Client: What is the target, and where does the binder sit?

Consultant: It is a YwqK family antitoxin from a Rhodospirillales toxin-antitoxin system. The site spans strands and adjoining loops, mixing aromatic and acidic side chains with an arginine.

Client: Here is the target sequence: MGLFEWIVLGQIMLLLYASNHITKQLGFIFEKLNEQTPIISIEDLVEREGLKYVKFTDIPLTGPAEGKDEDGFFVKRNYKDGKLNGVYEYYDNKGQLDSKRTYRNGELV

And the starting design, an 87-residue minibinder: SAREKRDLKADLRDSRQSGANYRAAVARGGVDPAEAAFHISLLNNLAQKLQAAGVDIDPIPLDADPDDVFELQDRVEQALLERLAAA

Computed backbone of the complex, before any changes:
């Protein structure tokens, strides 16, 4: 096995190492991005004048919220300007979708 | 049961929101027939569910006068509240 062949093998091994390193760095970056996107908990919501707010804020909620409702069911809700807007999902105790309703500007569609 | 209580609360909330929109439309001096039919259909679906549960409550025509719609709204809400209190 000649010198050229050893150099080529070395380059291949370096590329494999770099590819593996890049893959691991992409996974780490993805995890950090997910940590920077907090999920709003249902327990942190309050209602004022018919609109939903995150407690201790004065801007009506826009975005998803999830958690256990007052009856102990896990729910995922979508809000726009403090009103239900989009899909409202109820989950069973096995974590599977049990039922859903769709809203626009707080009204069932 | 907890599922029944959840569904009753959801039905009550949705009925009240649709009713508020309907009352506002009537107060503006008239309601679009499609908007009225949507609200009446929502109430009639709830009335049918309540009938299946043994409540004496009947659907109304989709072209009912606002006073008849208001009466059905009150009956549906009262029935939902009574079932929720019993759940």
């Amino acid at each position: 096995m000649g010198l050229f062949e050893w150099i080529v093998l070395g380059q291949i091994m370096l590329l494999l190492y770099a590819s593996n390193h890049i893959t691991k760095q992409l996974g780490f970056i993805f995890e950090k991005l997910n940590e920077q996107t907090p999920i709003i908990s249902i327990e942190d919501l309050v209602e004022r004048e018919g609109l939903k707010y995150v407690k201790f804020t004065d801007i009506p909620l826009t975005g998803p919220a999830e958690g256990k409702d007052e009856d102990g069911f896990f729910v995922k809700r979508n809000y726009k300007d403090g009103k239900l807007n989009g899909v409202y999902e109820y989950y069973d105790n096995k974590g599977q979708l049990d039922s859903k309703r769709t809203y626009r500007n707080g009204e069932l569609v | 049961s907890a599922r029944e209580k959840r569904d009753l609360k959801a039905d009550l909330r949705d009925s009240r929101q649709s009713g508020a929109n309907y009352r506002a439309a009537v107060a503006r001096g008239g309601v679009d027939p499609a908007e009225a039919a949507f609200h009446i259909s929502l109430l009639n679906n709830l009335a049918q569910k309540l009938q299946a549960a043994g409540v004496d409550i009947d659907p109304i025509p989709l072209d009912a006068d606002p006073d008849d719609v208001f009466e059905l709204q009150d009956r549906v809400e009262q029935a939902l509240l009574e079932r929720l209190a019993a759940a």

How are the mutations assessed?

Consultant: Each step is built on, and compared with, the best design so far. All structures and effects on binding are computed, not measured.

Client: What does L42D do in the binder's second helix?

Consultant: Predicted affinity decreases. Leu42 only grazes the target's Leu108, and with aspartate there is no reliable bound arrangement. A charge may be unwelcome beside that hydrophobic side chain, so leucine stays.

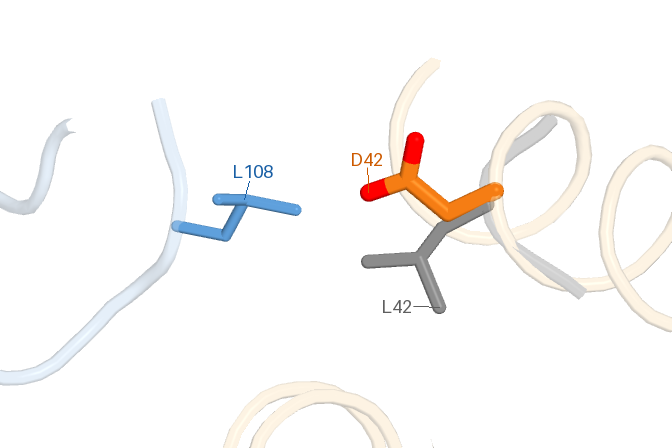
L42D overlaid on the earlier pose near target Leu108, with the old side chain gray, the new one orange and target residues blue. In every panel, a dashed line is a polar contact in that particular model; a bond that most other predictions lack is treated as absent in the text.

Client: And A2M, at the start of the first helix?

Consultant: It ranks lower. Ala2 rests against the target's Phe73, whereas the methionine variant cannot be placed with confidence. Both residues are nonpolar, so the longer side chain may simply not fit.

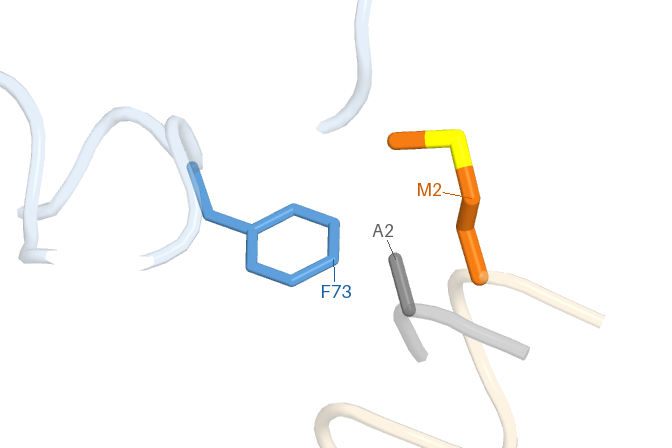
A2M beside target Phe73.

Client: What about R13V, further along that helix?

Consultant: That is a predicted loss. Arg13 hydrogen-bonds to the target's Tyr103, which valine's side chain cannot do, and the variant's position is uncertain. Valine's branched shape also suits helices less well, which could contribute.

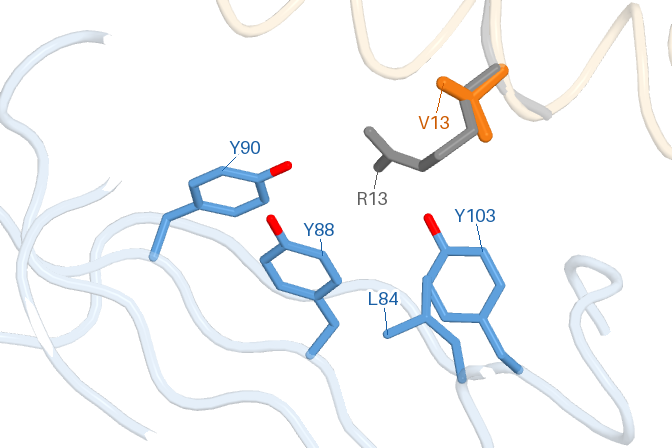
R13V overlaid on the earlier pose, with target Leu84, Tyr88, Tyr90 and Tyr103.

Client: How does D14P fare next door?

Consultant: It is a poorer predicted binder. Asp14 forms a salt bridge with the target's Arg101, hydrogen-bonds to its Tyr103, and lies against both Tyr103 and Leu108. With proline, no convincing complex emerges, plausibly because it removes the charge and disturbs the helix.

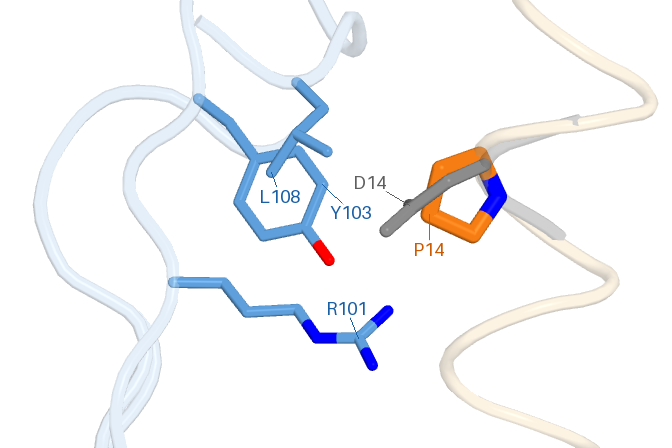
D14P overlaid on the earlier pose, with target Arg101, Tyr103 and Leu108.

Client: And K5P, earlier in the same helix?

Consultant: The modelled interface deteriorates. Lys5 only brushes the target's Asp71, yet the proline variant has no dependable placement. Proline lacks the backbone hydrogen that helices use for bonding, so the cause may be structural.

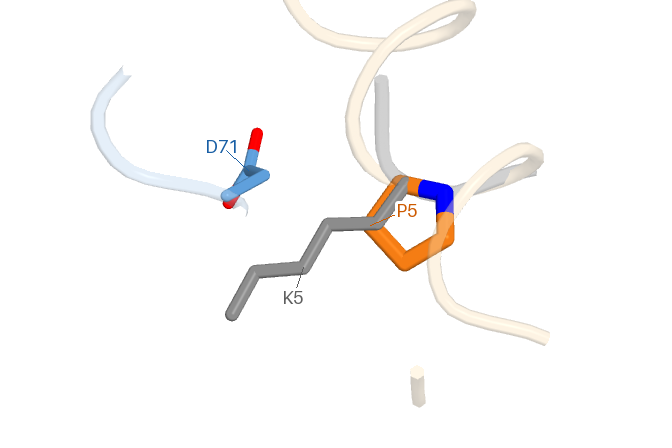
K5P overlaid on the earlier pose near target Asp71.

Client: What happens with F38H in the second helix?

Consultant: Predicted affinity increases greatly, and this replaces the start as the best design so far. Phe38 lies against the target's Glu107 and Val109. His38 keeps the Val109 contact and adds hydrogen bonds to Glu107 and the backbone of Leu108. This edge of the target seems to prefer a ring with polar atoms. Elsewhere, the binder's Arg13 comes close to the target's similarly charged Arg101.

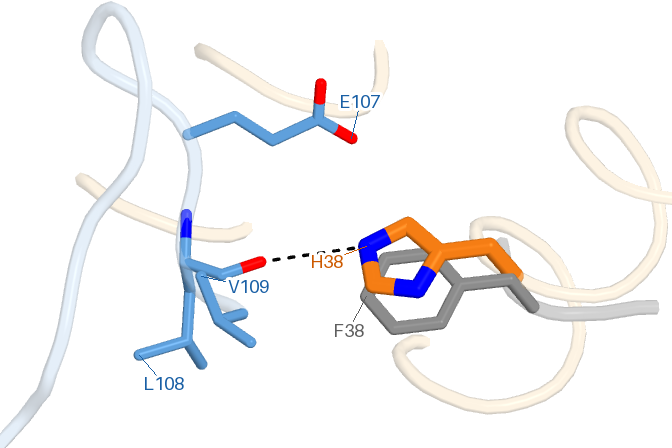
F38H with target Glu107, Leu108 and Val109.

Client: With His38 in place, what does D11E do in the first helix?

Consultant: It ranks far lower. Asp11 makes a salt bridge with the target's Arg101, while the glutamate version finds no trustworthy fit. The charge is unchanged, which suggests that one extra carbon spoils the geometry.

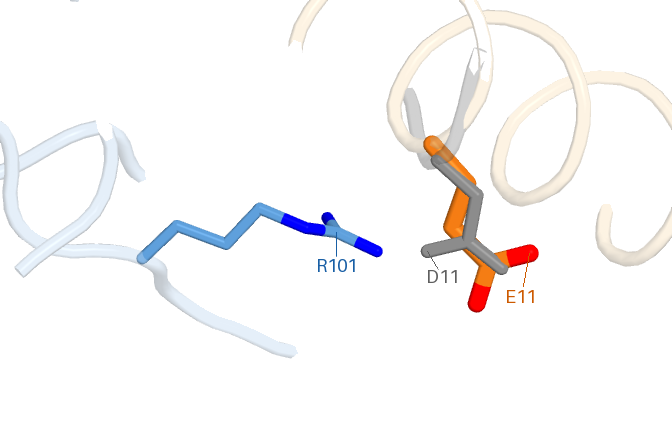
D11E beside target Arg101.

Client: And D7L, one helical turn earlier?

Consultant: Predicted affinity decreases, so Asp7 stays. It makes only glancing contact with the target's Arg101, as leucine does with Arg101 and Ser99. The binder's Arg3 gains packing against target Asp98, and its Arg13 trades proximity to Arg101 for a hydrogen bond to target Tyr90. These contacts do not explain the loss.

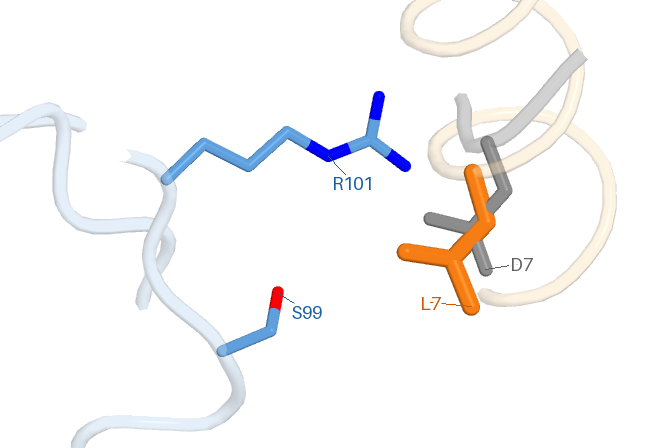
D7L with target Ser99 and Arg101.

Client: What about K9R, also in the first helix?

Consultant: It is a predicted gain, and is carried forward. Lys9 packs and forms a salt bridge with the target's Asp71, while Arg9 does both with Glu70 as well. Arginine's broad charged tip probably spans this acidic loop better. The binder's His38 meanwhile loses its contact with target Val109.

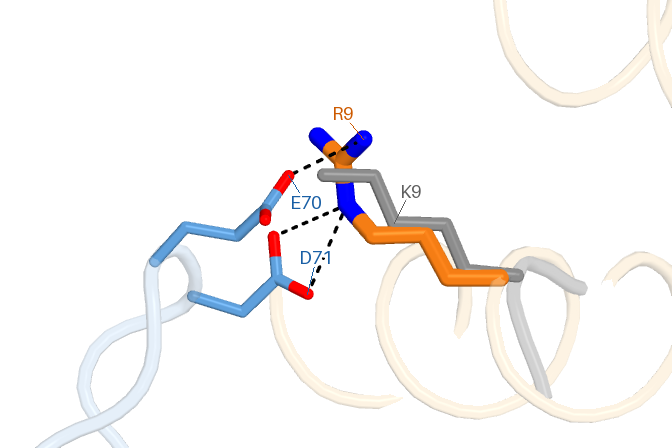
K9R with target Glu70 and Asp71.

Client: How does K5R/L46M do, with one mutation in each of those helices?

Consultant: The modelled interface improves, and both join the best design so far. Arg5 turns lysine's faint contact with the target's Asp71 into a salt bridge, whereas neither leucine nor methionine at binder position 46 steadily touches the target. The binder's Arg3 and Arg13 gain packing against target Asp98 and Tyr88 respectively, and its His38 loses the hydrogen bond to Glu107. The salt bridge is a plausible cause, but neither mutation is assessed alone.

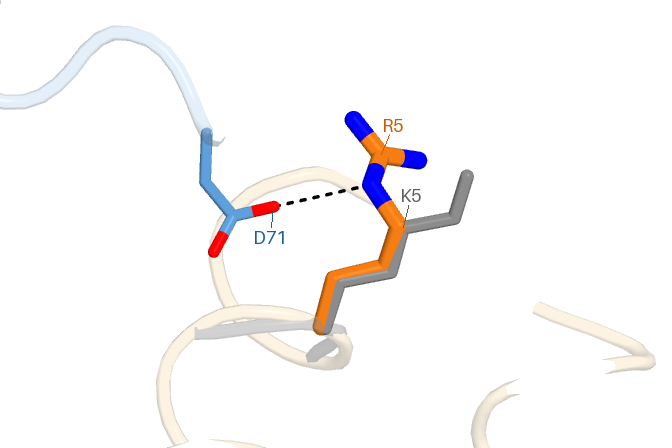
K5R beside target Asp71.

Client: What does D14N do to that design?

Consultant: It brings a large predicted loss. In place of aspartate's contacts with the target's Arg101, Tyr103 and Leu108, Asn14 has just a hydrogen bond to the Leu108 backbone. The binder's Asp7 now pairs with Arg101, but its Ala10 loses a backbone hydrogen bond there, its Arg3 loses packing, and its Arg6 and Arg13 approach target arginines. Asparagine is about the same size as aspartate, so the charge probably holds this arrangement together.

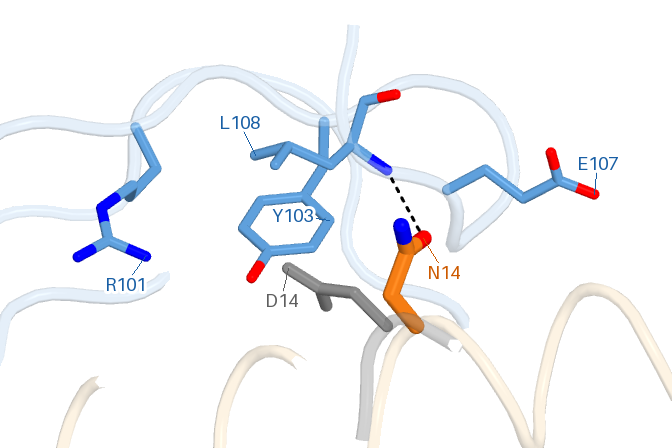
D14N with target Arg101, Tyr103, Glu107 and Leu108.

Client: And A2D?

Consultant: It is a much poorer predicted binder. Asp2 still lies against the target's Phe73, but the binder's Arg3 loses contact with that ring, and its Arg13 leaves target Tyr88. A charge probably sits badly on the aromatic surface. Taken with methionine, this suggests a spot for something both small and nonpolar.

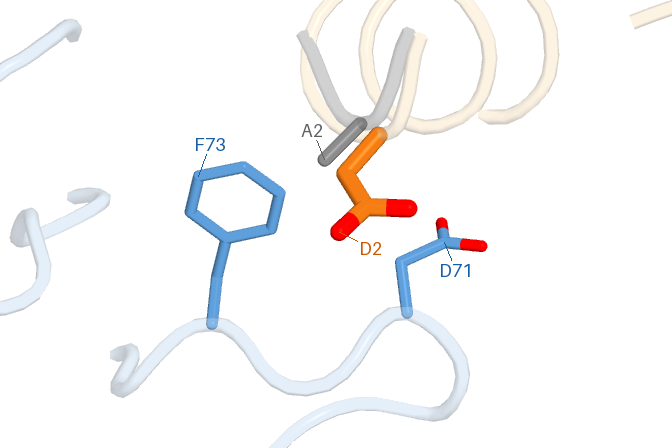
A2D with target Asp71 and Phe73.

Client: How about D14E?

Consultant: Predicted affinity decreases sharply. Aspartate's network with the target's Arg101, Tyr103 and Leu108 gives way to an uncertain placement. Glutamate keeps the charge and asparagine the size, so the position appears to need both.

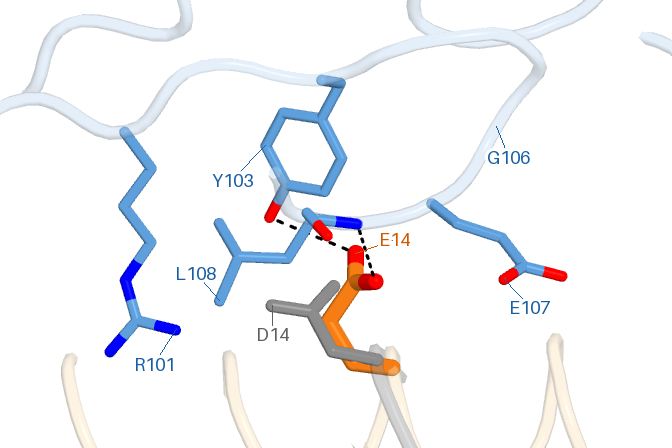
D14E with target Arg101, Tyr103, Gly106, Glu107 and Leu108.

Client: What comes of A52S/P59G, in the second helix and a loop?

Consultant: The ranking is essentially unchanged, and the pair is not kept. Neither position has a lasting contact with the target before or after, which may be why. The binder's Arg13 loses its packing against target Tyr88 at no evident cost.

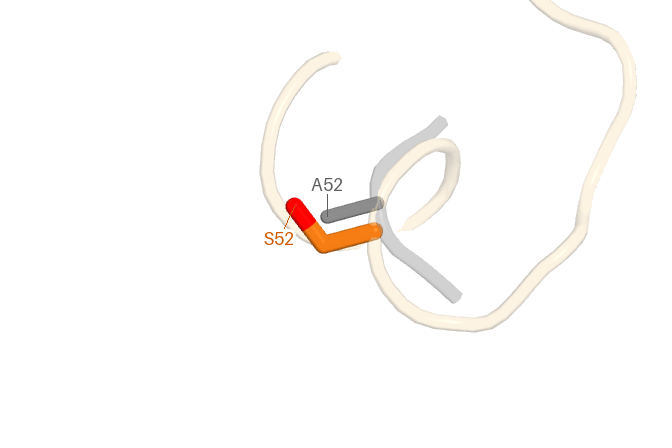
A52S, with no target residue close enough to draw.

Client: And R5H/D14W?

Consultant: It ranks much lower. The pair removes Arg5's salt bridge to the target's Asp71 and Asp14's to its Arg101, and no credible complex results. Bulky, uncharged tryptophan would fit the pattern of losses at position 14, but its share cannot be separated from histidine's.

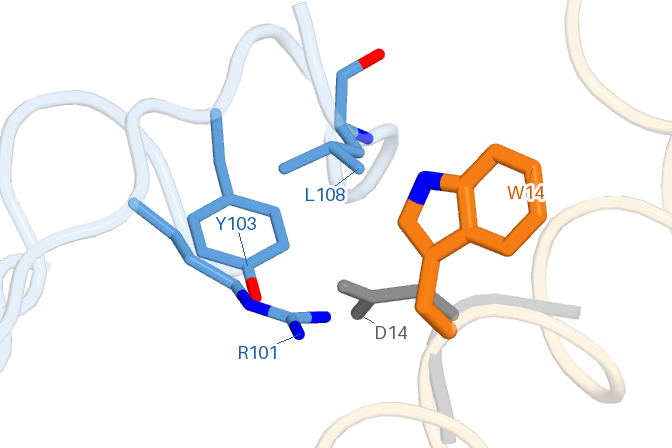
D14W overlaid on the earlier pose, with target Arg101, Tyr103 and Leu108.

Client: What does R5F/D11N do?

Consultant: The modelled interface deteriorates severely. Phe5 hardly reaches the target's Asp71, and Asn11 offers its Arg101 a hydrogen bond, where both positions previously make salt bridges. The binder's Arg13 and Lys49 also move away from target Tyr88 and Arg101 respectively. Lost charge pairing is the likely reason, though neither mutation can be blamed alone.

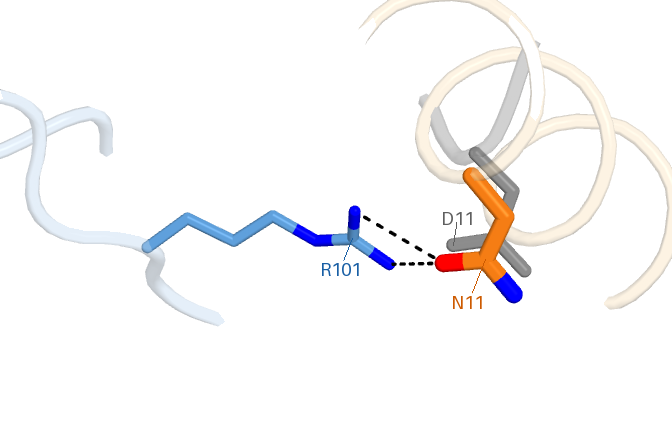
D11N beside target Arg101.

Client: Which design ranks highest overall?

Consultant: The one carrying K5R/K9R/F38H/L46M. It is a far better predicted binder than the start, with a confidently modelled interface.

Its sequence is: SARERRDLRADLRDSRQSGANYRAAVARGGVDPAEAAHHISLLNNMAQKLQAAGVDIDPIPLDADPDDVFELQDRVEQALLERLAAA

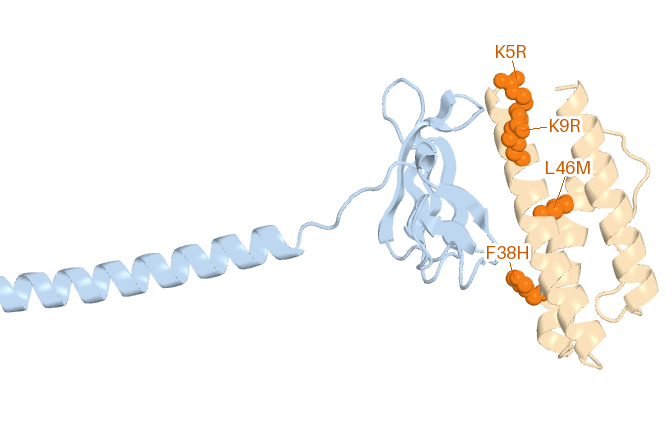
The final complex, with the target pale blue, the binder pale orange and side chains that differ from the start as orange spheres.

Client: So what does this target want from a binder?

Consultant: The predictions favor a first helix that matches the target's charges. Binder Asp11 and Asp14 supply short acidic side chains for target Arg101, and Asp14 joins Arg13 in hydrogen-bonding to target Tyr103. Arginines at binder positions 5 and 9 face the target's Glu70 and Asp71 loop. Those at 3 and 6 engage its Phe73 and Asp98, though no mutation probes them. Small, nonpolar Ala2 suits target Phe73. On the second helix, the predictions favor His38 for hydrogen bonding to the backbone of target Leu108, and hydrophobic Leu42 for packing against that residue.

They disfavor changing the length or charge of Asp14, lengthening Asp11, putting bulk or charge at position 2, and introducing proline into the first helix. Leucine at 7, valine at 13 and aspartate at 42 are also expected to weaken binding.